# Shaping an antibody against a helix-turn-helix protein

A glutamate on a helix near the C-terminus stood out in this site, a charged side chain beside a patch of leucines and isoleucines. It belonged to the target, a helix-turn-helix protein from Bacteroidota, and the binder was an antibody Fv. All structures here, and every gain, loss or tie, were computed rather than measured.

Target sequence: MEGRKLRCTQQVAILIRHLRRKKEYSQEYMAAHLDISQNAYSKLETGKIPMTIDRLCEVARILDIAPSDLLAEINADHHL

Starting design: VH: QVQLVQSGAEVKKPGASVKVSCKASGYTFTDYNINWMRQAPGQGLEWMGWILPLLGNTKYADKFQGRVTFTLDTSISTAYMELSRLRSDDTAVYYCARRERAGHPLDYWGQGTLVTVSS VL: DVVMTQSPLSLPVTLGQPASISCRSSQSFVGKYAQSIFHWYLQKPGQSPQLLIYKTSNRASGVPDRFSGSGSGTDFTLKISRVEAEDVGVYYCMQSLRAPYTFGQGTKLEIK

The prefixes H: and L: mark the binder's heavy and light chains, and target residues have no prefix. Numbering is sequential along each chain. Each design was compared with the baseline, the best design up to that point.

## Design 1: L:Ile37 to Lys

L:Ile37, in CDR-L1, made no lasting contact with the target. Applied to the starting design, lysine was predicted to favor binding strongly, and this became the baseline. L:Lys37 formed a salt bridge with Asp69, while H:Arg101 and H:Ala102 settled against Eu73. Giving the Asp69 carboxylate a polar partner probably explained the gain.

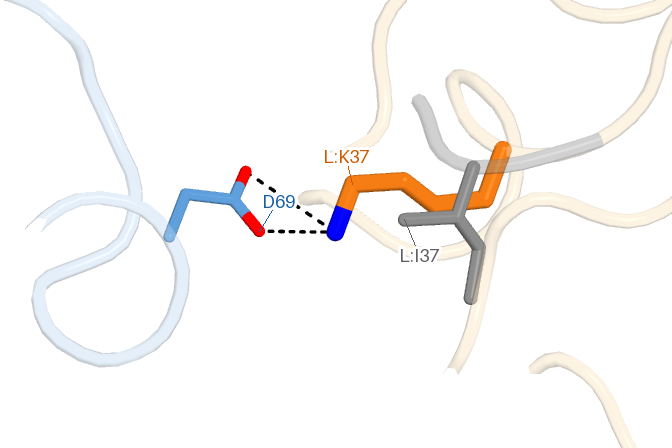
L:Ile37 to Lys beside Asp69, with the old side chain gray, the new one orange and the target blue. The close-ups each come from a single predicted structure, whose polar contacts are dashed; the text goes by what most predictions agree on, which may be fewer bonds.

## Design 2: H:Leu106 to Phe, L:Tyr33 to Gly, L:Lys37 to Pro

L:Tyr33 rested on Ile65 and Ala66, L:Lys37 paired with Asp69, and H:Leu106 in CDR-H3 had no stable target partner. With these substitutions, the binder was expected to grip more loosely than the baseline. None of the new residues engaged the target. The lost CDR-L1 contacts were the likely cost, though the effects were not separated.

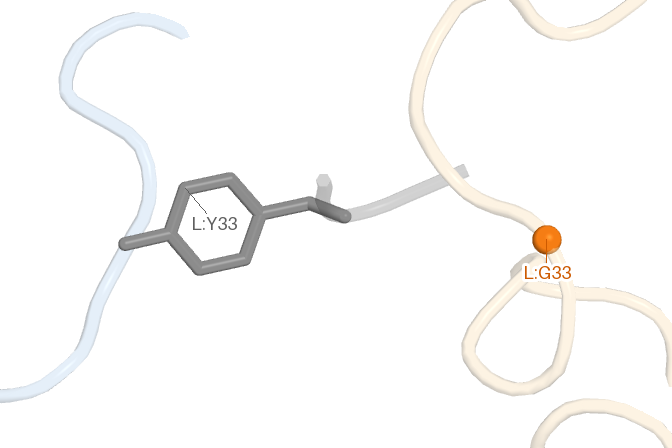
L:Tyr33 to Gly, with the old binder laid onto the new pose and no target residue near enough to draw.

## Design 3: H:Arg101 to Ile, H:Ala102 to Pro, L:Tyr33 to Phe

In CDR-H3, H:Arg101 touched Ile65 and bridged to Glu73 but sat near the positive Lys22. H:Ala102 met Asp69 and Glu73, and L:Tyr33 met Ile65 and Ala66. The combination was predicted to be beneficial and became the baseline. H:Ile101 lay against Glu73 and hydrogen-bonded to Lys22 through its backbone, H:Pro102 touched Leu19, Ile65 and Asp69, and L:Phe33 kept Ala66. H:Arg99 now bridged to Glu73, so charge repulsion may have eased without leaving that acid unpaired.

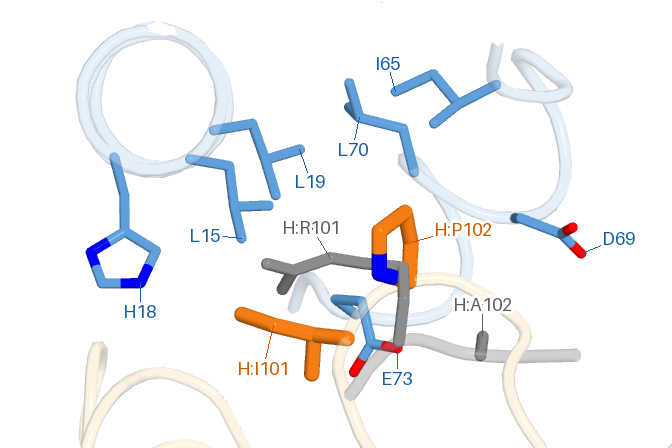
H:Arg101 to Ile and H:Ala102 to Pro among Leu19, Ile65, Asp69 and Glu73.

## Design 4: L:Ser36 to Arg

L:Ser36, in CDR-L1, had no regular contact with the target. Put simply, arginine left the modelled binder sticking much as before, and the baseline stayed. L:Arg36 bonded to both the carboxylate and the backbone of Asp64. Lost CDR-H1 hydrogen bonds to His18 may have offset that gain.

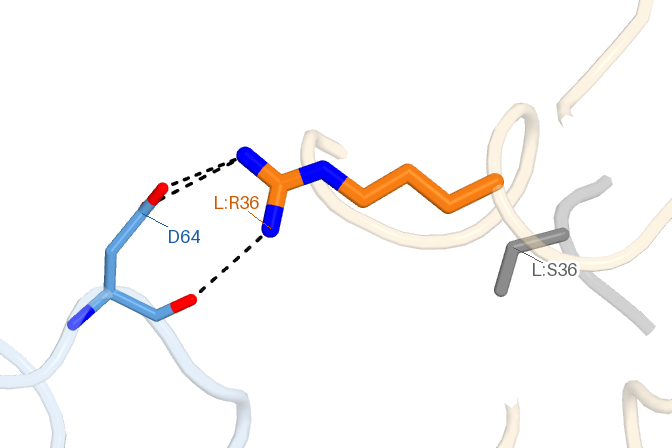
L:Ser36 to Arg beside Asp64.

## Design 5: H:Arg99 to Ser, H:Ile101 to Leu

H:Arg99 supplied the salt bridge to Glu73, and H:Ile101 contacted Glu73 and Lys22. The computed verdict on this pair was strongly unfavorable. The pose shifted: H:Ser99 fell out of contact, H:Leu101 lay against Leu19, Ile65 and Glu73, and H:Pro102 left its former partners. The leucine's packing apparently could not make up for these losses.

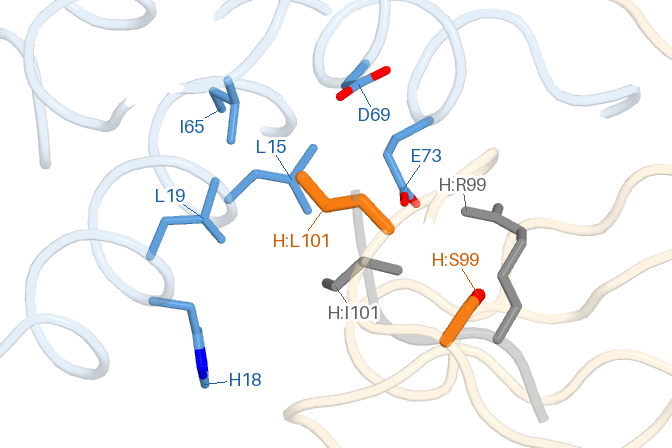
H:Arg99 to Ser and H:Ile101 to Leu near Leu19, Ile65 and Glu73.

## Design 6: L:Phe33 to Tyr, L:Ser36 to Arg

L:Phe33 touched Ala66, while L:Ser36 had no target partner. Applied to the baseline, the pair was predicted to be binding-neutral and was not kept. L:Tyr33 added contact with Ile65 and L:Arg36 again paired with Asp64. Heavy-chain backbone bonds to His18 and Lys22 disappeared, perhaps cancelling the benefit.

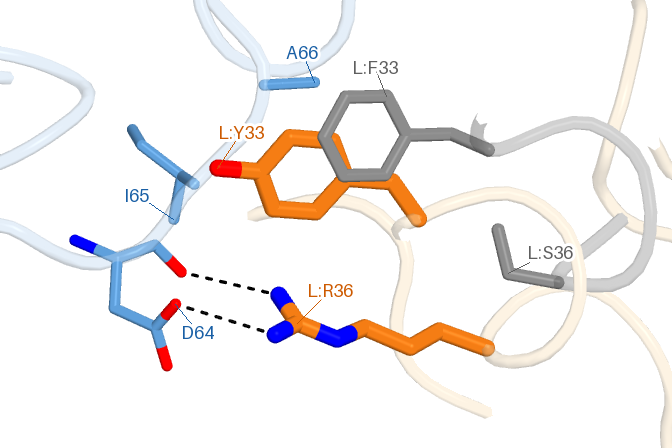
L:Phe33 to Tyr and L:Ser36 to Arg beside Asp64, Ile65 and Ala66.

## Design 7: H:Leu55 to Asp, H:Arg99 to Asn, H:Ile101 to Leu

H:Leu55, in CDR-H2, nestled against Gln11, Ile14 and Leu15, while H:Arg99 and H:Ile101 both met Glu73. Once substituted, the binder was expected to grip far more loosely than the baseline. It could not be placed reliably on the target, so its contacts were unknown. Setting a carboxylate against nonpolar residues while removing a salt bridge was a plausible cause.

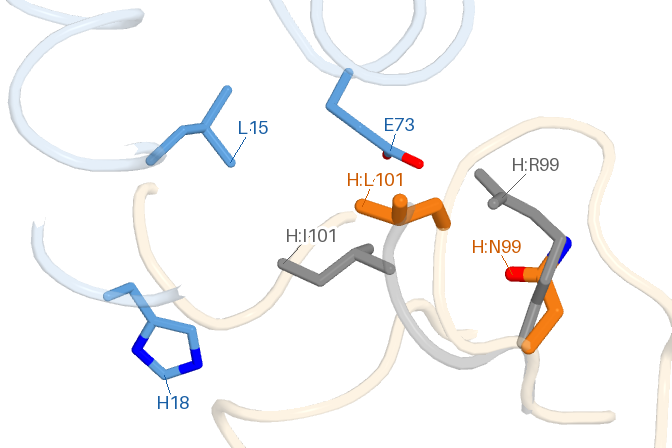
H:Arg99 to Asn and H:Ile101 to Leu, laid onto the earlier design's pose near Leu15, His18 and Glu73.

## Design 8: H:Asp31 to Glu, H:Pro102 to Lys

H:Asp31, in CDR-H1, hydrogen-bonded to His18 and touched Lys22. H:Pro102 sat against Leu19, Ile65 and Asp69. Relative to the baseline, the pair was predicted to be detrimental. H:Glu31 gained a salt bridge to Lys22 but lost the His18 bond, and H:Lys102 kept only Leu19 and Ile65. A charge beside those nonpolar residues may have been costly.

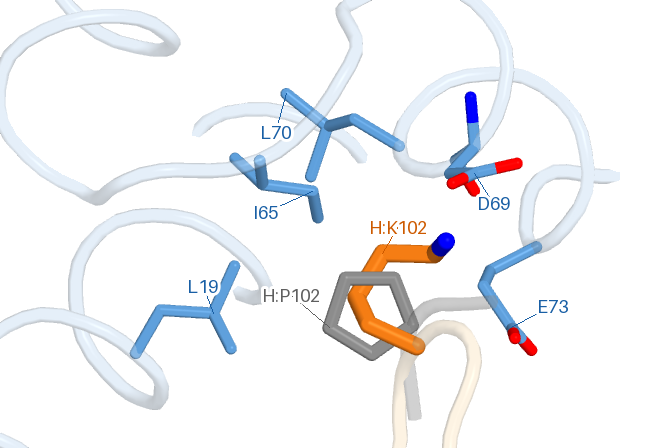
H:Pro102 to Lys among Leu19, Ile65, Asp69 and Leu70.

## Design 9: H:Asp31 to Ile

Here H:Asp31, the partner of His18 and Lys22, changed alone. In short, isoleucine made the modelled binder stick less tightly. It only grazed His18, and both the H:Thr30 bond to His18 and the H:Leu54 contact with Leu15 vanished. A side chain unable to hydrogen-bond probably seated this loop less well.

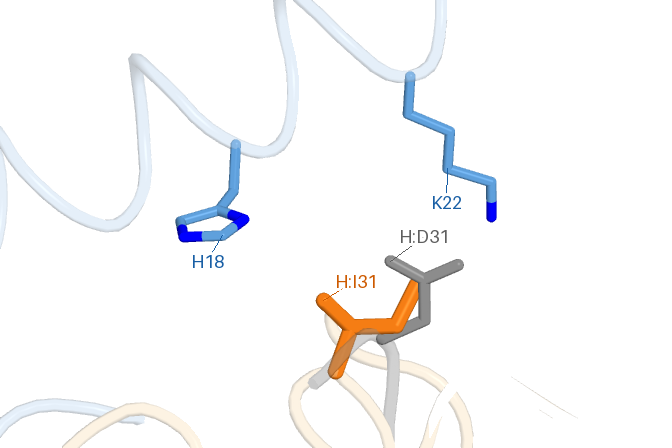
H:Asp31 to Ile beside His18 and Lys22.

## Design 10: H:Asp31 to Glu, H:Leu52 to His, H:Ile101 to Leu

H:Asp31 bonded to His18, while H:Leu52 in CDR-H2 and H:Ile101 both leaned on Glu73. The predicted verdict was strongly unfavorable. H:Glu31 bridged to Lys22, H:His52 touched Leu15 and hydrogen-bonded to Glu73, and H:Leu101 took over Leu19 from H:Pro102. Hydrogen bonds to His18 were lost again, but the contacts did not explain so large a drop.

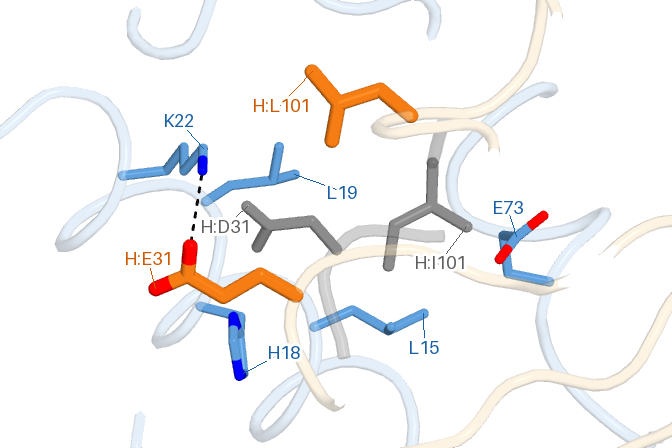
H:Asp31 to Glu and H:Ile101 to Leu near His18, Leu19, Lys22 and Glu73.

## Design 11: H:Leu54 to Gln

H:Leu54, in CDR-H2, covered Ile14, Leu15 and His18. Applied to the baseline, glutamine was predicted to disfavor binding. It hydrogen-bonded to His18 but gave up Ile14 and Leu15, suggesting that nonpolar cover on this helix was worth more than the added bond.

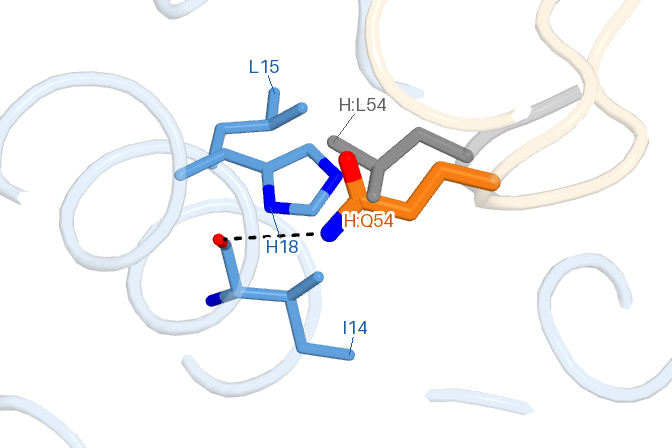
H:Leu54 to Gln beside Ile14, Leu15 and His18.

## Design 12: H:Thr30 to Val, H:Leu55 to Arg

The backbone of H:Thr30, in CDR-H1, bonded to His18, and H:Leu55 covered Gln11, Ile14 and Leu15. With both replaced, the expected grip was far looser than the baseline's. H:Val30 touched His18 without that bond. H:Arg55 left Leu15 and bonded to Gln11 and the Gly3 backbone, while H:Asn57 lost its own Gln11 bond. As in design 7, a charge at H:55 seemed poorly suited to this surface, though neither design isolated it.

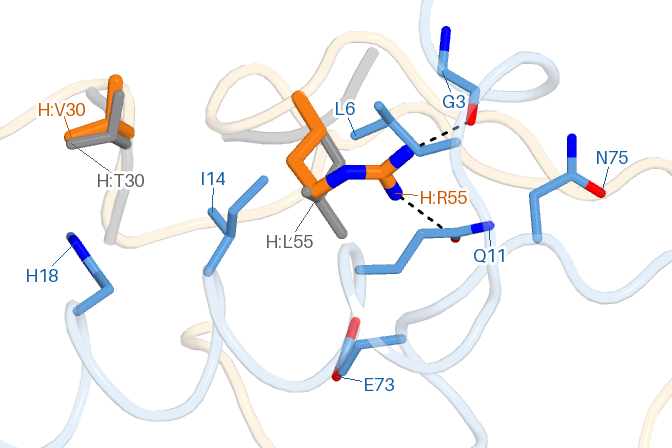
H:Thr30 to Val and H:Leu55 to Arg near Gly3, Gln11, Ile14 and His18.

## Design 13: H:Pro102 to Ala, L:Ser36 to Arg

H:Pro102 touched Leu19, Ile65 and Asp69, and L:Ser36 still lacked a partner. The pair was computed to be beneficial and became the baseline. The restored H:Ala102 kept Ile65 and Asp69 and made a backbone hydrogen bond to Glu73, which proline cannot donate. L:Arg36 paired with Asp64, and H:His104 engaged Asp69. Since L:Arg36 alone had been neutral, the gain probably needed the alanine, by itself or together with the arginine.

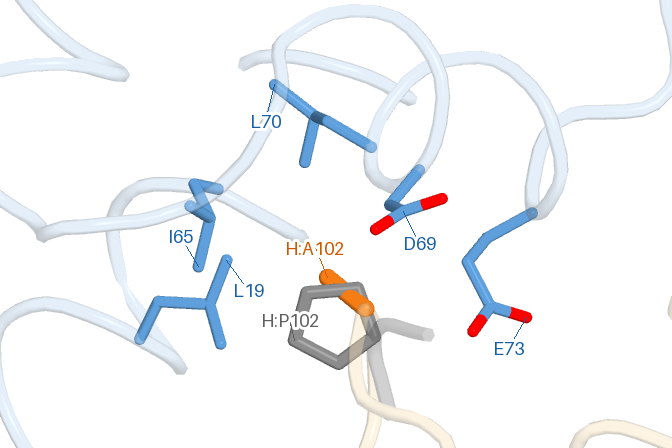
H:Pro102 to Ala among Leu19, Ile65, Asp69 and Glu73.

## Design 14: H:Arg99 to Leu, L:Phe33 to Arg

H:Arg99 paired with Glu73, and L:Phe33 now spanned Ile65, Ala66 and Pro67. Put simply, these substitutions were predicted to make the binder stick much less tightly. H:Leu99 made no lasting contact, L:Arg33 touched Ala66 and bridged to Asp64, and H:His104 released Asp69. Another bridge to Asp64 seemed a poor exchange for the Glu73 bridge and the aromatic packing.

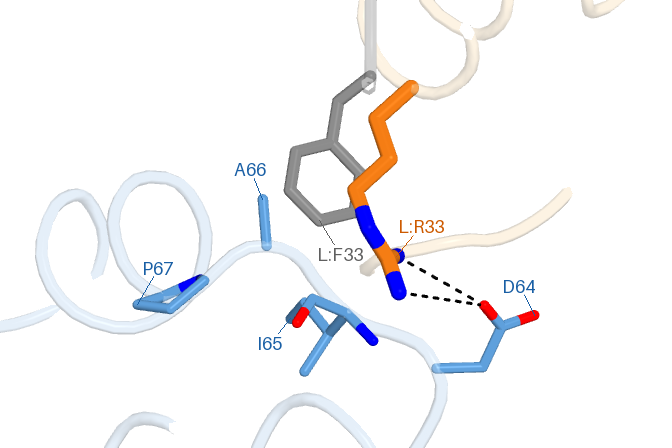
L:Phe33 to Arg beside Asp64, Ile65, Ala66 and Pro67.

## Design 15: H:Trp50 to Arg, L:Lys37 to Tyr

H:Trp50, in CDR-H2, lay against Glu73, and L:Lys37 bridged to Asp69. The computed verdict was neutral, so the baseline stayed. H:Arg50 bonded to the Ala72 backbone, while L:Tyr37 touched and hydrogen-bonded to Asp69. Each may have replaced the old contact adequately, or a gain may have hidden a loss.

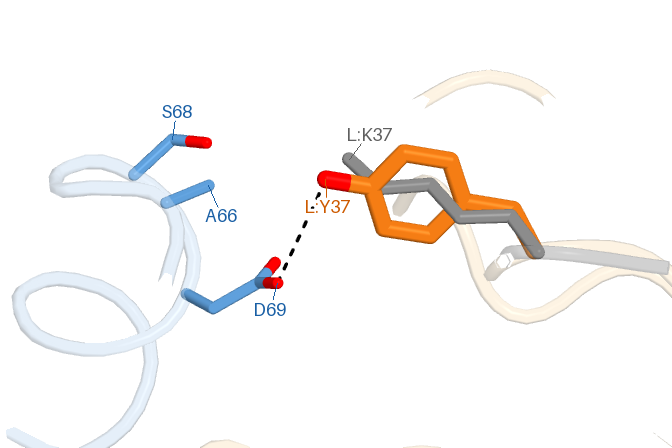
L:Lys37 to Tyr beside Ala66, Ser68 and Asp69.

## Design 16: H:Trp50 to Ile

This time H:Trp50, resting on Glu73, changed alone. Applied to the baseline, isoleucine was predicted to disfavor binding. It held no stable contact, and H:His104 no longer pressed against Asp69. Unlike tryptophan or arginine, isoleucine was probably too short to reach the target.

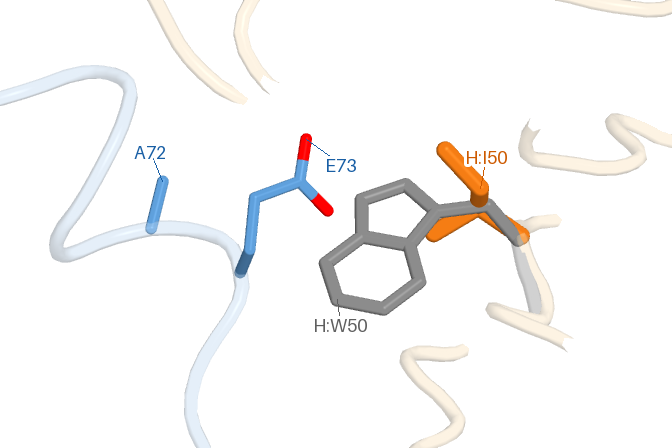
H:Trp50 to Ile near Ala72 and Glu73.

## Design 17: H:Asn57 to Ser, H:Ala102 to Tyr

H:Asn57, in CDR-H2, bonded to Gln11 and the Glu73 backbone and touched Asn75. H:Ala102 met Ile65, Asp69 and Glu73. After both substitutions, the binder was expected to grip more loosely than the baseline. H:Ser57 lost Gln11. H:Tyr102 reached Leu15, Leu19, Ile65 and Leu70 but lost the Glu73 bond, and both it and H:His104 left Asp69. The added packing apparently did not repay those polar contacts.

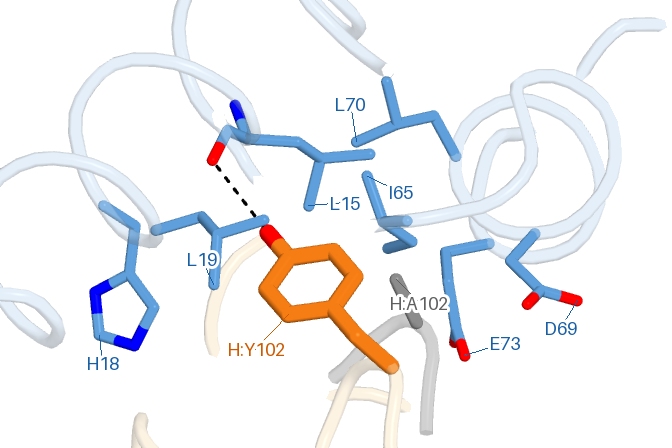
H:Ala102 to Tyr among Leu15, Leu19, Ile65, Leu70 and Glu73.

## What this target wants from a binder

Design 13 was the best overall, with a confidently modelled interface and predicted binding far better than the start's. It carried H:Arg101 to Ile, L:Tyr33 to Phe, L:Ser36 to Arg and L:Ile37 to Lys.

Final design: VH: QVQLVQSGAEVKKPGASVKVSCKASGYTFTDYNINWMRQAPGQGLEWMGWILPLLGNTKYADKFQGRVTFTLDTSISTAYMELSRLRSDDTAVYYCARREIAGHPLDYWGQGTLVTVSS VL: DVVMTQSPLSLPVTLGQPASISCRSSQSFVGKFAQRKFHWYLQKPGQSPQLLIYKTSNRASGVPDRFSGSGSGTDFTLKISRVEAEDVGVYYCMQSLRAPYTFGQGTKLEIK

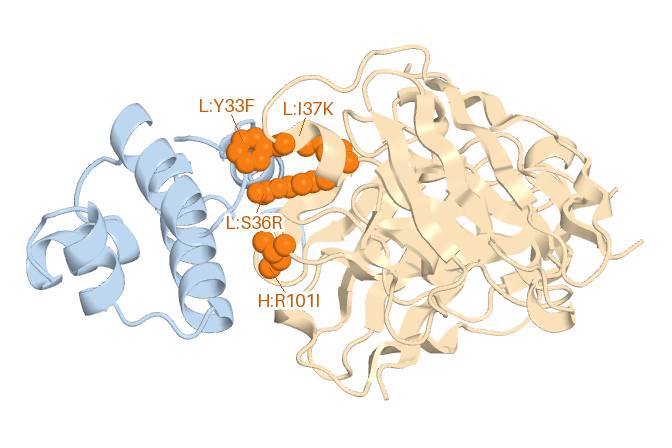
The final complex, with the target pale blue, the binder pale orange and side chains that differ from the start as orange spheres.

The predictions favored partners for the target's acids. Asp69 called for a polar side chain at L:37, where lysine gave the clearest single gain and tyrosine was tolerated in combination. Glu73 was best served by arginine at H:99, a long side chain such as tryptophan at H:50, and the backbone of a small residue at H:102. Pairing Asp64 with L:Arg36 was neutral on its own.

They also favored nonpolar cover: leucines at H:54 and H:55 over Ile14 and Leu15, isoleucine at H:101 near His18 and Leu19, and an aromatic ring at L:33 over Ile65 and Ala66. Beside His18, aspartate fared best at H:31.

Every design that removed H:Arg99, put a charge at H:55 or placed leucine at H:101 was predicted to bind far worse, although each carried other substitutions too. More generally, the predictions argued against giving up nonpolar cover or a bond to Glu73 merely to add a contact elsewhere.